Shaping an antibody against an ATP-cone domain

This site asks a binder to cover a largely polar surface, where displacing water from carboxylates and amides is costly unless new partners replace it. Nonpolar side chains lie scattered among these groups, across helices and neighboring loops. The target is an ATP-cone domain-containing protein from a Marinimicrobia bacterium, and the binder is an antibody Fv. All structures and outcomes here are computed, and none has been confirmed by experiment.

Target sequence: MNDKIITFHPNGKQVVRINKNKYDIIRESIIQAIQSKPFSFTDITKFVKNELGQTFDGSINWYTATVKLDLEARNEIYRNSGNPETYSY

Starting Fv: VH: DVQLQESGPSLVKPSQTLSLTCSVTGDSIGIGLPSWIRKFPGNRLEYMGFVNYRGNATYNPSLKSRISITRDTSKNQYYLDLNSVTTEDTATYYCANLALNYWGQGTLVTVSA VL: DIVLTQSPATLSVTPGNSVSLSCRASQSVSIFLHWYQQKSHESPRLLIKYANMLQSGIPSRFSGSGSGTDFTLSINSVETEDFGMYFCQQRKSDPPTFGGGTKLEIK

This is the structural model for those sequences.
């Protein structure tokens, strides 16, 4: 049985439920990416695709966006103003 | 096209500091941050640690008083210093990314008088 | 530290036969268990991430299973290129730790 986690949006919008293992895998990849420097969402997604894109069951773009928003909402990562915006741990 | 390469001396005397460099070339977005791992004679692997872009280090507690990992972002190089070495620190030292899917070739460091 | 116990320490096999390698964790690591191969004079090669995610470029004769504390790496129809050391690795808890390895050798 696959457990689910509720993911949040930083602006309090509609929650999304996803498989807990998929959340954990994507979260780990995002956190690893921004250990090296603050990255834009595009660069985080490129990192996640490079690590997981051949084997992950699901859309990398969709899961990275969904988990990134949840991490922002939980104050685990921080959005930095800029053009483009970047995210830091 | 991403490469990790360890460099440094192959022989270090007891009580000295073992100093190694990890050089990263190619697309660093795809590899992310390097970390250090060592393999002892007898095939035991030990994760050593890393330093993030803020300068915050995460070290294996078994090494905490002796290890220092630093970086030079302009050269994309990461430095391992292990102080007060003994013969028990003889190992092959690897740098690898945090995901541990890209590894350097490793460098054998022997600690002996 | 989470201790990973691999068994057997050495596994002798005739090419063409299938084998299973065991990794047992001292406490649950959920799915955060990875498998590596290391041949003589080479660096470790990632085979499987997250218990069962076969990595790009790894032959389909390799597979992984398990969660929690008991994990298995399976090799169907072992080929001569498969001989070497196999390590499991966890990253559920810091520090990441490795098993002691299983040596796969020709019978």
């Amino acid at each position: 049985m696959n457990d689910k986690i509720i993911t949040f949006h930083p602006n309090g919008k509609q929650v999304v439920r996803i498989n807990k293992n998929k959340y954990d895998i994507i979260r780990e990849s995002i956190i690893q990416a921004i250990q090296s420097k603050p990255f834009s969402f595009t660069d985080i997604t490129k990192f996640v695709k490079n690590e997981l894109g051949q084997t992950f069951d699901g859309s990398i773009n969709w899961y990275t966006a969904t988990v990134k928003l949840d991490l922002e909402a939980r104050n685990e990562i921080y959005r930095n103003s800029g053009n483009p915006e970047t995210y830091s741990y | 096209d991403v490469q990790l390469q360890e460099s440094g001396p192959s022989l270090v005397k007891p009580s000295q500091t073992l100093s190694l460099t990890c050089s990263v070339t190619g697309d660093s977005i795809g590899i992310g941050l390097p970390s250090w791992i060592r393999k002892f004679p007898g095939n035991r692997l030990e994760y050593m640690g890393f330093v993030n872009y803020r300068g915050n280090a995460t070290y294996n507690p078994s090494l905490k008083s002796r290890i220092s990992i630093t970086r030079d972002t302009s050269k994309n190089q990461y430095y391992l210093d292990l102080n007060s070495v003994t013969t028990e620190d003889t190992a092959t030292y690897y740098c690898a990314n945090l995901a541990l899917n890209y590894w350097g070739q490793g460098t054998l460091v022997t600690v002996s008088a | 530290d989470i201790v990973l116990t691999q068994s057997p320490a050495t596994l002798s096999v005739t090419p063409g036969n299938s084998v299973s390698l065991s990794c047992r964790a001292s406490q649950s690591v959920s799915i955060f268990l990875h498998w590596y191969q290391q041949k003589s004079h080479e660096s470790p090669r990632l085979l499987i991430k997250y218990a069962n995610m076969l990595q790009s470029g790894i032959p389909s004769r390799f597979s992984g299973s398990g969660s929690g504390t008991d994990f298995t790496l399976s090799i169907n129809s072992v080929e001569t290129e498969d001989f070497g050391m196999y390590f499991c690795q966890q990253r559920k808890s810091d520090p990441p730790t490795f098993g002691g390895g299983t040596k796969l050798e020709i019978k």

The prefixes H: and L: mark the heavy and light chains, and residues without a prefix belong to the target. Numbering runs sequentially along each chain. Each design is made from, and compared with, the best so far, called the incumbent.

1. H:L33S + L:I31S shortens two nonpolar side chains: H:L33 rests against Q35 and S36, and L:I31 against N21 and I25. Predicted affinity falls, and the starting Fv stays. H:S33 reaches only S36, while L:S31 hydrogen-bonds to N21 but leaves I25. Nearby bonds to Q35 and N50 disappear as one to S88 forms. The new polar contacts probably cannot repay these losses.

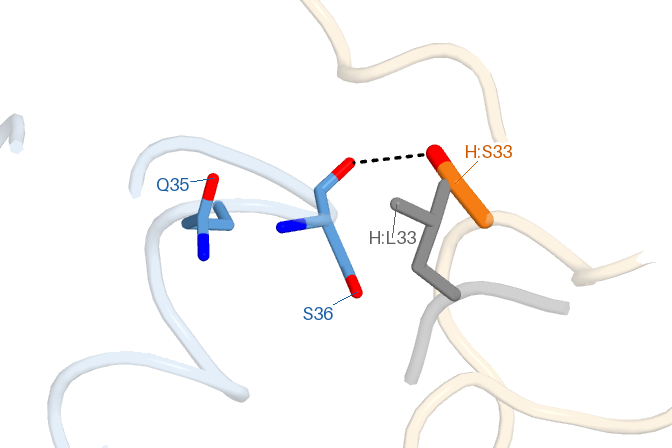
H:L33S is shown with the old side chain gray, the new one orange, and target residues Q35 and S36 blue. These views use one predicted model apiece and draw its polar contacts as dashes; the text follows the consensus of the predictions, so the two can differ.

2. L:Y50R + L:S56A alters CDR-L2, where L:Y50 lies against I25 and L:S56 against Q54. The calculation strongly disfavors the pair. No reliable binding geometry emerges, so contacts cannot explain the result.

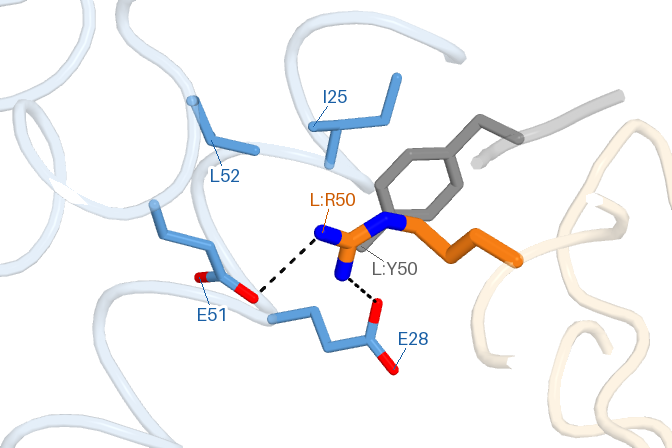
L:Y50R is shown with I25, E28, E51 and L52.

3. In H:G30F + H:N101R + L:S30E, the outgoing glycine bonds to N50 through its backbone, the asparagine has no steady partner, and the serine grazes N21. The modelled interaction gets stronger, making this the incumbent. H:F30 lies against N50, and H:R101 just reaches N50 and E51. Added packing may outweigh two apparent costs: L:E30 sits near the like-charged D24, and H:N52 lets go of Q35. No single swap can be credited.

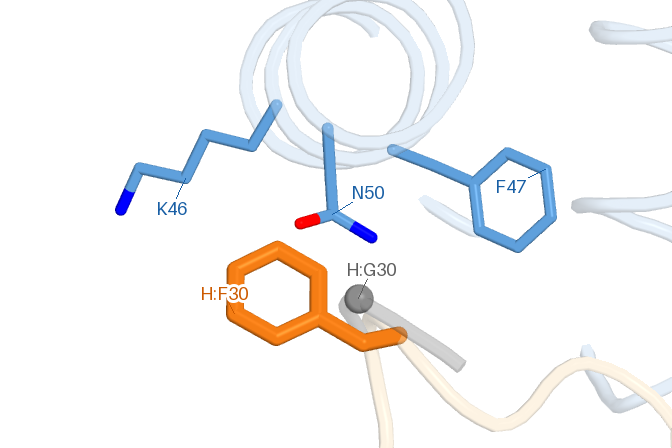
H:G30F appears beside K46, F47 and N50.

4. H:Y53L + L:I31T replaces a tyrosine that spans Q35 through P38 and the isoleucine on N21 and I25. These swaps are predicted to impair binding and are dropped. H:L53 keeps the backbone hydrogen bond to Q35 but covers only S36 and K37. L:T31, like serine earlier, bonds to N21 and gives up I25. Reduced nonpolar coverage at either site could be responsible.

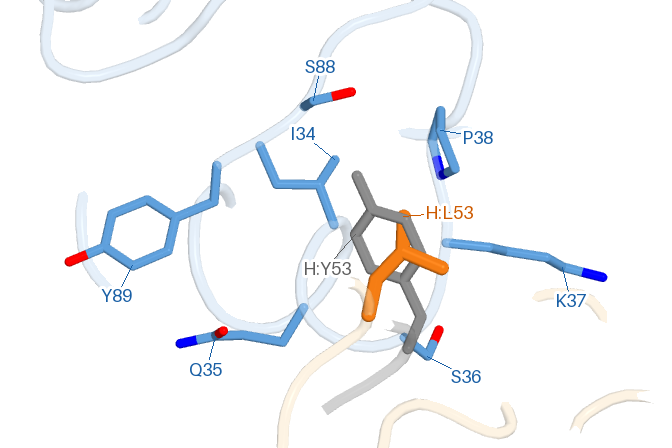
H:Y53L is drawn with target residues I34 through P38, S88 and Y89.

5. H:L98H + H:A99S + L:R91L changes residues around Q32. H:L98 sits against Q32 and Q35, H:A99 brushes Q32 and E51, and L:R91 grazes Q32. Predicted affinity falls, so design 3 remains the incumbent. H:H98 loses Q35, the other new side chains make only glancing contact, and L:M53 leaves F56. A flat, polar imidazole may fit here less well than leucine.

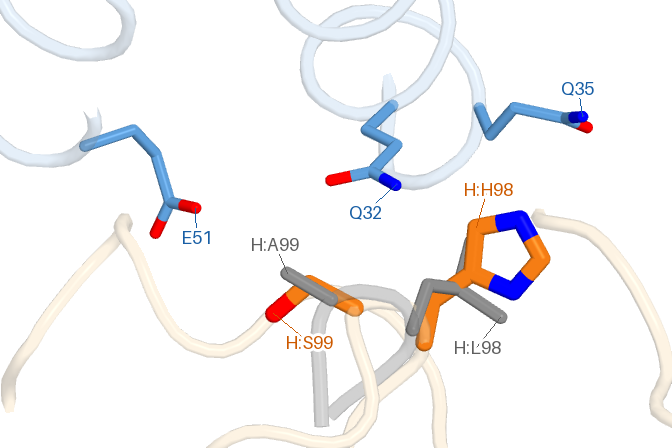
H:L98H + H:A99S is shown with Q32, Q35 and E51.

6. H:F30M + H:R54L exchanges the ring on N50 and an arginine that hydrogen-bonds to the Y89 backbone. The combination is predicted to be severely damaging, and the model cannot place the antibody with confidence. Leucine's side chain cannot donate that hydrogen bond, which is one possible cause, although losing the ring may also matter.

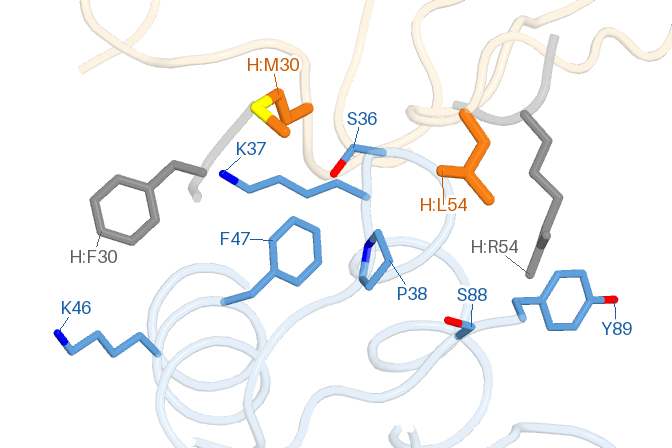
H:F30M + H:R54L is overlaid on the earlier design's pose, with target residues including K46, F47, S88 and Y89.

7. H:I29L + H:A99S reshapes a side chain lying on D43, K46 and F47 and adds a hydroxyl to one that skims Q32 and E51. Predicted affinity rises, and both swaps are carried forward. H:L29 meets F39, D43 and K46, H:S99 hydrogen-bonds to E51, and H:R101 gains a salt bridge to the same carboxylate. Better pairing of E51 plausibly helps, but the same serine made no such bond in design 5, so its surroundings seem to matter.

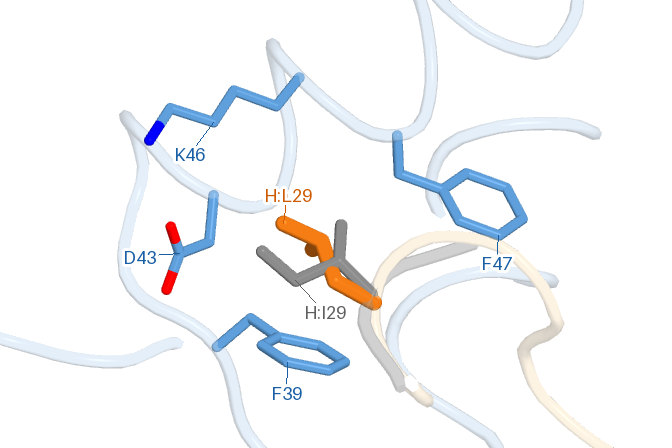
H:I29L appears with F39, D43, K46 and F47.

8. H:N52D + L:I31V changes an asparagine that, in the present incumbent, again bonds to Q35, and trims the isoleucine on N21 and I25. The swaps are predicted to be tolerated, with no gain to displace design 7. H:D52 bonds to Y89 instead, and L:V31 keeps both contacts. Valine apparently preserves the nonpolar contact with I25 that serine and threonine lose.

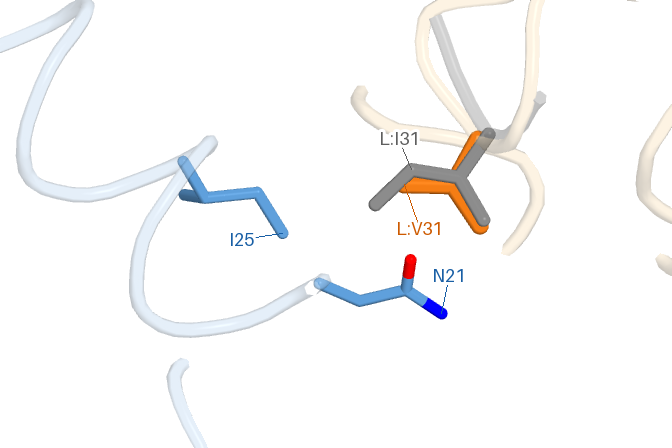
L:I31V is shown beside N21 and I25.

9. H:Y102I + L:Y50W replaces two tyrosines: H:Y102 hydrogen-bonds to N50, while L:Y50 rests on I25 and now bonds to E28. The modelled interaction gets much weaker, and no dependable pose results. Losing the hydroxyls or accommodating the larger indole might be to blame, but there are no contacts to check this against.

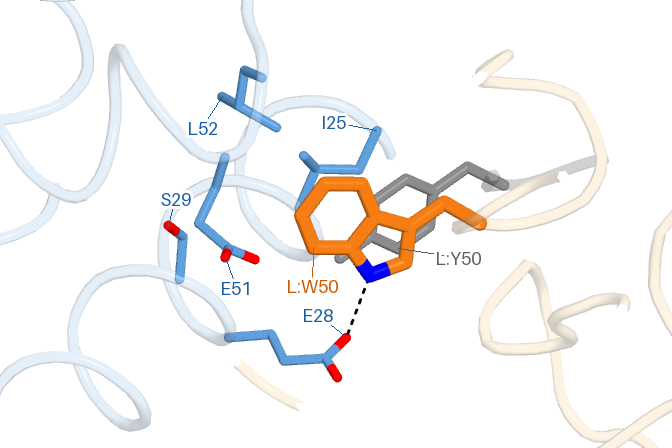
L:Y50W is drawn with I25, E28, S29, E51 and L52.

10. H:N52D + H:R54K + L:I31V revisits the residues facing Q35, N21 and I25, and also changes the arginine bonded to the Y89 backbone. Predicted affinity is essentially unchanged, and the incumbent holds. H:D52 bonds to Y89, L:V31 keeps its packing, and H:K54 retains the backbone bond. Comparison with design 8 suggests that lysine is an adequate substitute donor.

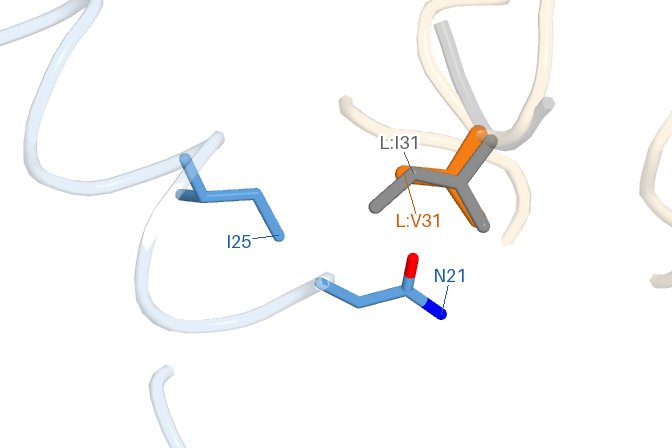
L:I31V appears with target residues N21 and I25.

11. H:Y53D + L:Y50N puts small polar groups in place of the ring over S36, K37 and P38 and the ring at I25 and E28. This is predicted to impair binding greatly. H:D53 loses P38 and shifts its backbone bond from Q35 to S36, while L:N50 still touches I25 but no longer bonds to E28. Both replacements probably lack the necessary reach.

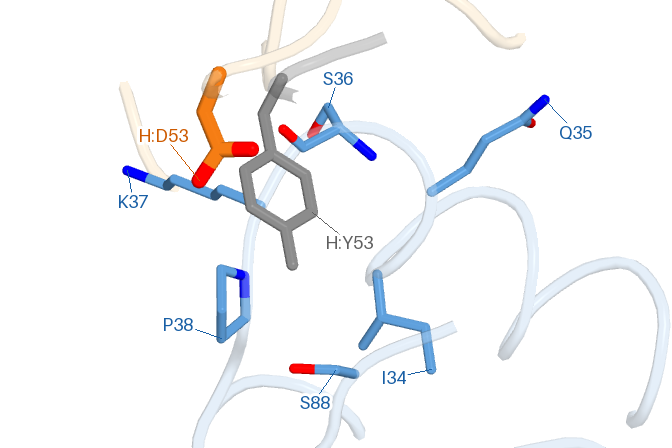
H:Y53D is shown with I34 through P38 and S88.

12. H:F30Y + H:L33N + H:Y102K alters the ring against N50, the leucine on S36 and the tyrosine bonded to N50. Predicted affinity falls sharply. The antibody's placement is too uncertain to assign a cause, although disturbing two partners of N50 together is a candidate.

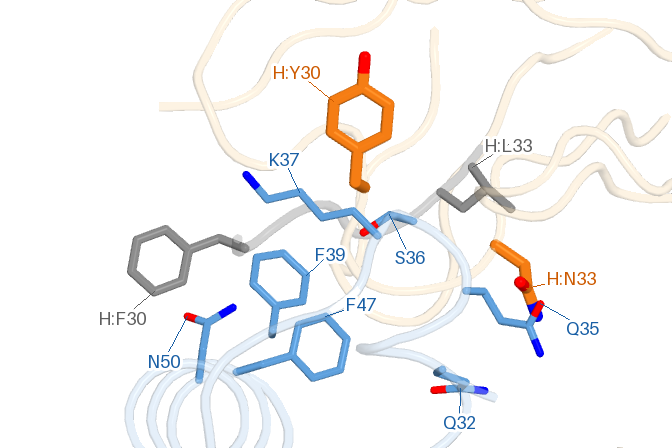
H:F30Y + H:L33N is overlaid on the earlier design's pose, with target residues including Q35, S36, F47 and N50.

13. H:L33I + L:Q55D changes the leucine on S36 and a glutamine at the fringe of E51 and T55. The calculation has no clear preference, so design 7 stays. H:I33 contacts Q35 and S36, L:D55 has no steady partner, and the L:L54 backbone bonds to T55. Both H:R101 and L:K49 lose their salt bridges to E51, so gains and losses may cancel.

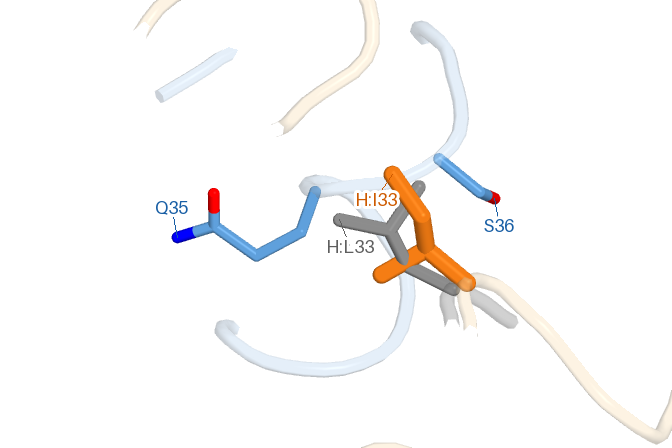
H:L33I is drawn beside Q35 and S36.

14. H:L29I + H:G32N + H:L98Q replaces the leucine on F39, D43 and K46, a glycine grazing S36, and the leucine on Q32 and Q35. The modelled interaction gets weaker. H:I29 keeps the same partners and H:N32 reaches F47, but H:Q98 loses Q35, as histidine did. That recurring loss suggests leucine fits best of the three, though neither design isolates it.

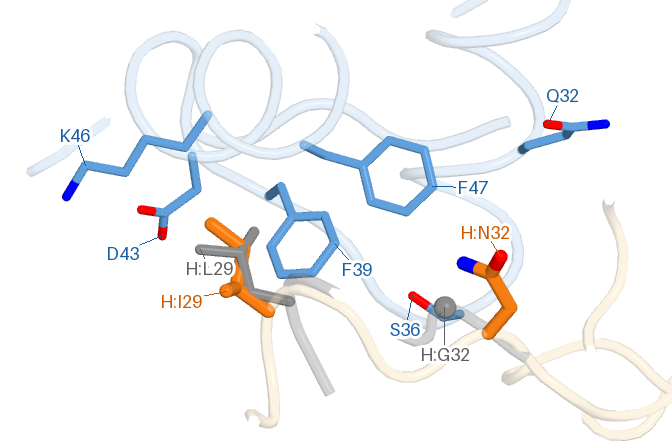
H:L29I + H:G32N appears with Q32, S36, F39, D43, K46 and F47.

15. H:Y53L + H:S99N + L:R91H changes the tyrosine along Q35 through P38, the serine bonded to E51, and an arginine brushing E28 and Q32. The design is disfavored by the calculation. H:L53 retains only S36, H:N99 lacks the E51 bond, and H:R101 loses its links to N50 and E51. A new hydrogen bond from L:H91 to E28 seems too little compensation.

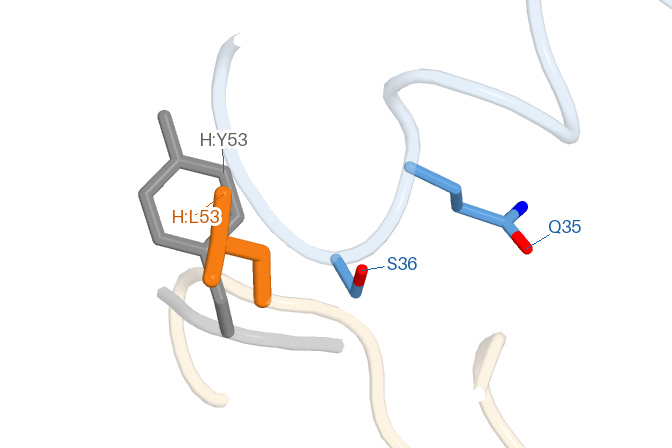
H:Y53L is shown with Q35 and S36, with the old binder overlaid on the new pose.

16. H:I31S + H:R54K exchanges an isoleucine with no steady target contact and the arginine bonded to the Y89 backbone. The pair is predicted to improve binding and becomes the incumbent. H:S31 also lacks a steady partner, H:K54 keeps the bond, and H:L29 adds F47. Since lysine looked neutral in design 10, the serine may help indirectly by adjusting CDR-H1, but the contacts do not establish this.

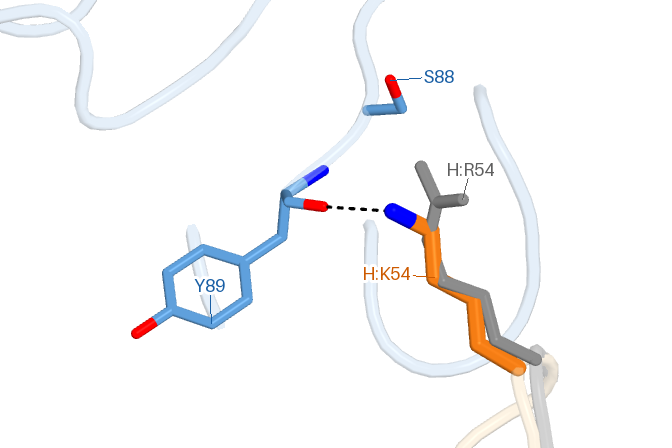
H:R54K is drawn beside S88 and Y89.

17. H:G32V + H:L33Y + L:E30D enlarges the glycine grazing S36 and the leucine resting on it, and shortens the glutamate near D24. Predicted affinity falls steeply, and the swaps are discarded. L:D30 avoids D24, but the larger heavy-chain residues gain no partners, and H:N52 loses Q35. The added bulk may push neighboring residues out of position.

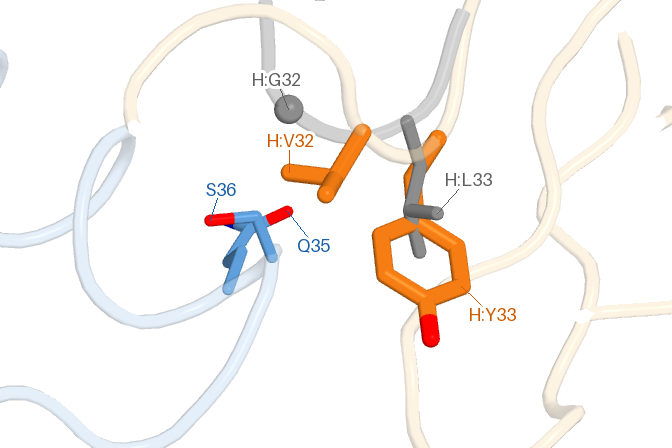
H:G32V + H:L33Y appears with Q35 and S36.

18. L:Y50M + L:R91Y replaces the tyrosine that covers I25 and bonds to E28, and the arginine skimming E28 and Q32. The modelled interaction gets far weaker. L:M50 lies against D24 and I25, and L:Y91 against E28, but neither supplies the E28 hydrogen bond. H:S99, H:R101 and H:Y102 also lose hydrogen bonds to E51 or N50, suggesting a disturbance that spreads across the interface.

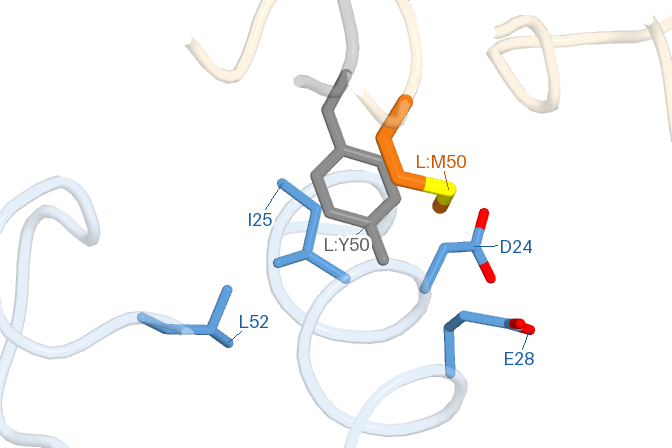
L:Y50M is shown with D24, I25, E28 and L52.

Design 16 is the best overall, with a confidently modelled interface and predicted binding far stronger than at the start. It carries H:I29L + H:G30F + H:I31S + H:R54K + H:A99S + H:N101R + L:S30E.

Final Fv: VH: DVQLQESGPSLVKPSQTLSLTCSVTGDSLFSGLPSWIRKFPGNRLEYMGFVNYKGNATYNPSLKSRISITRDTSKNQYYLDLNSVTTEDTATYYCANLSLRYWGQGTLVTVSA VL: DIVLTQSPATLSVTPGNSVSLSCRASQSVEIFLHWYQQKSHESPRLLIKYANMLQSGIPSRFSGSGSGTDFTLSINSVETEDFGMYFCQQRKSDPPTFGGGTKLEIK

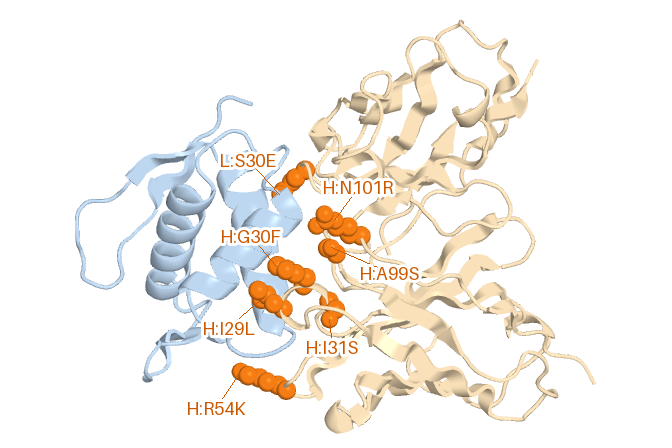
The whole final complex shows the target in pale blue, the binder in pale orange, and side chains that differ from the start as orange spheres.

The predictions favor well-fitted nonpolar side chains interspersed with hydrogen bonds, although preferences at single positions are inferred from combined swaps. In CDR-H1, they favor leucine at H:29 against F39, D43, K46 and F47, phenylalanine at H:30 against F47 and N50, and leucine or isoleucine at H:33 beside S36. The stretch from Q32 to P38 is best served by leucine at H:98 and tyrosine at H:53, with lysine or arginine at H:54 donating to the nearby Y89 backbone. Around N50 and E51, the favored partners are hydroxyl-bearing or positively charged: H:S99, H:Y102, H:R101 and L:K49. On the light chain, I25 is best matched by isoleucine or valine at L:31 and by tyrosine at L:50, which also bonds to E28.

The calculations argue most consistently against replacing L:Y50, since every design that does so fares far worse. They also disfavor designs that replace H:F30, H:Y53, H:L98, H:Y102 or L:R91, add bulk at H:32 and H:33, or put small polar residues at H:33 or L:31. Even on this polar surface, giving up packing for a new hydrogen bond is generally predicted to be a poor trade.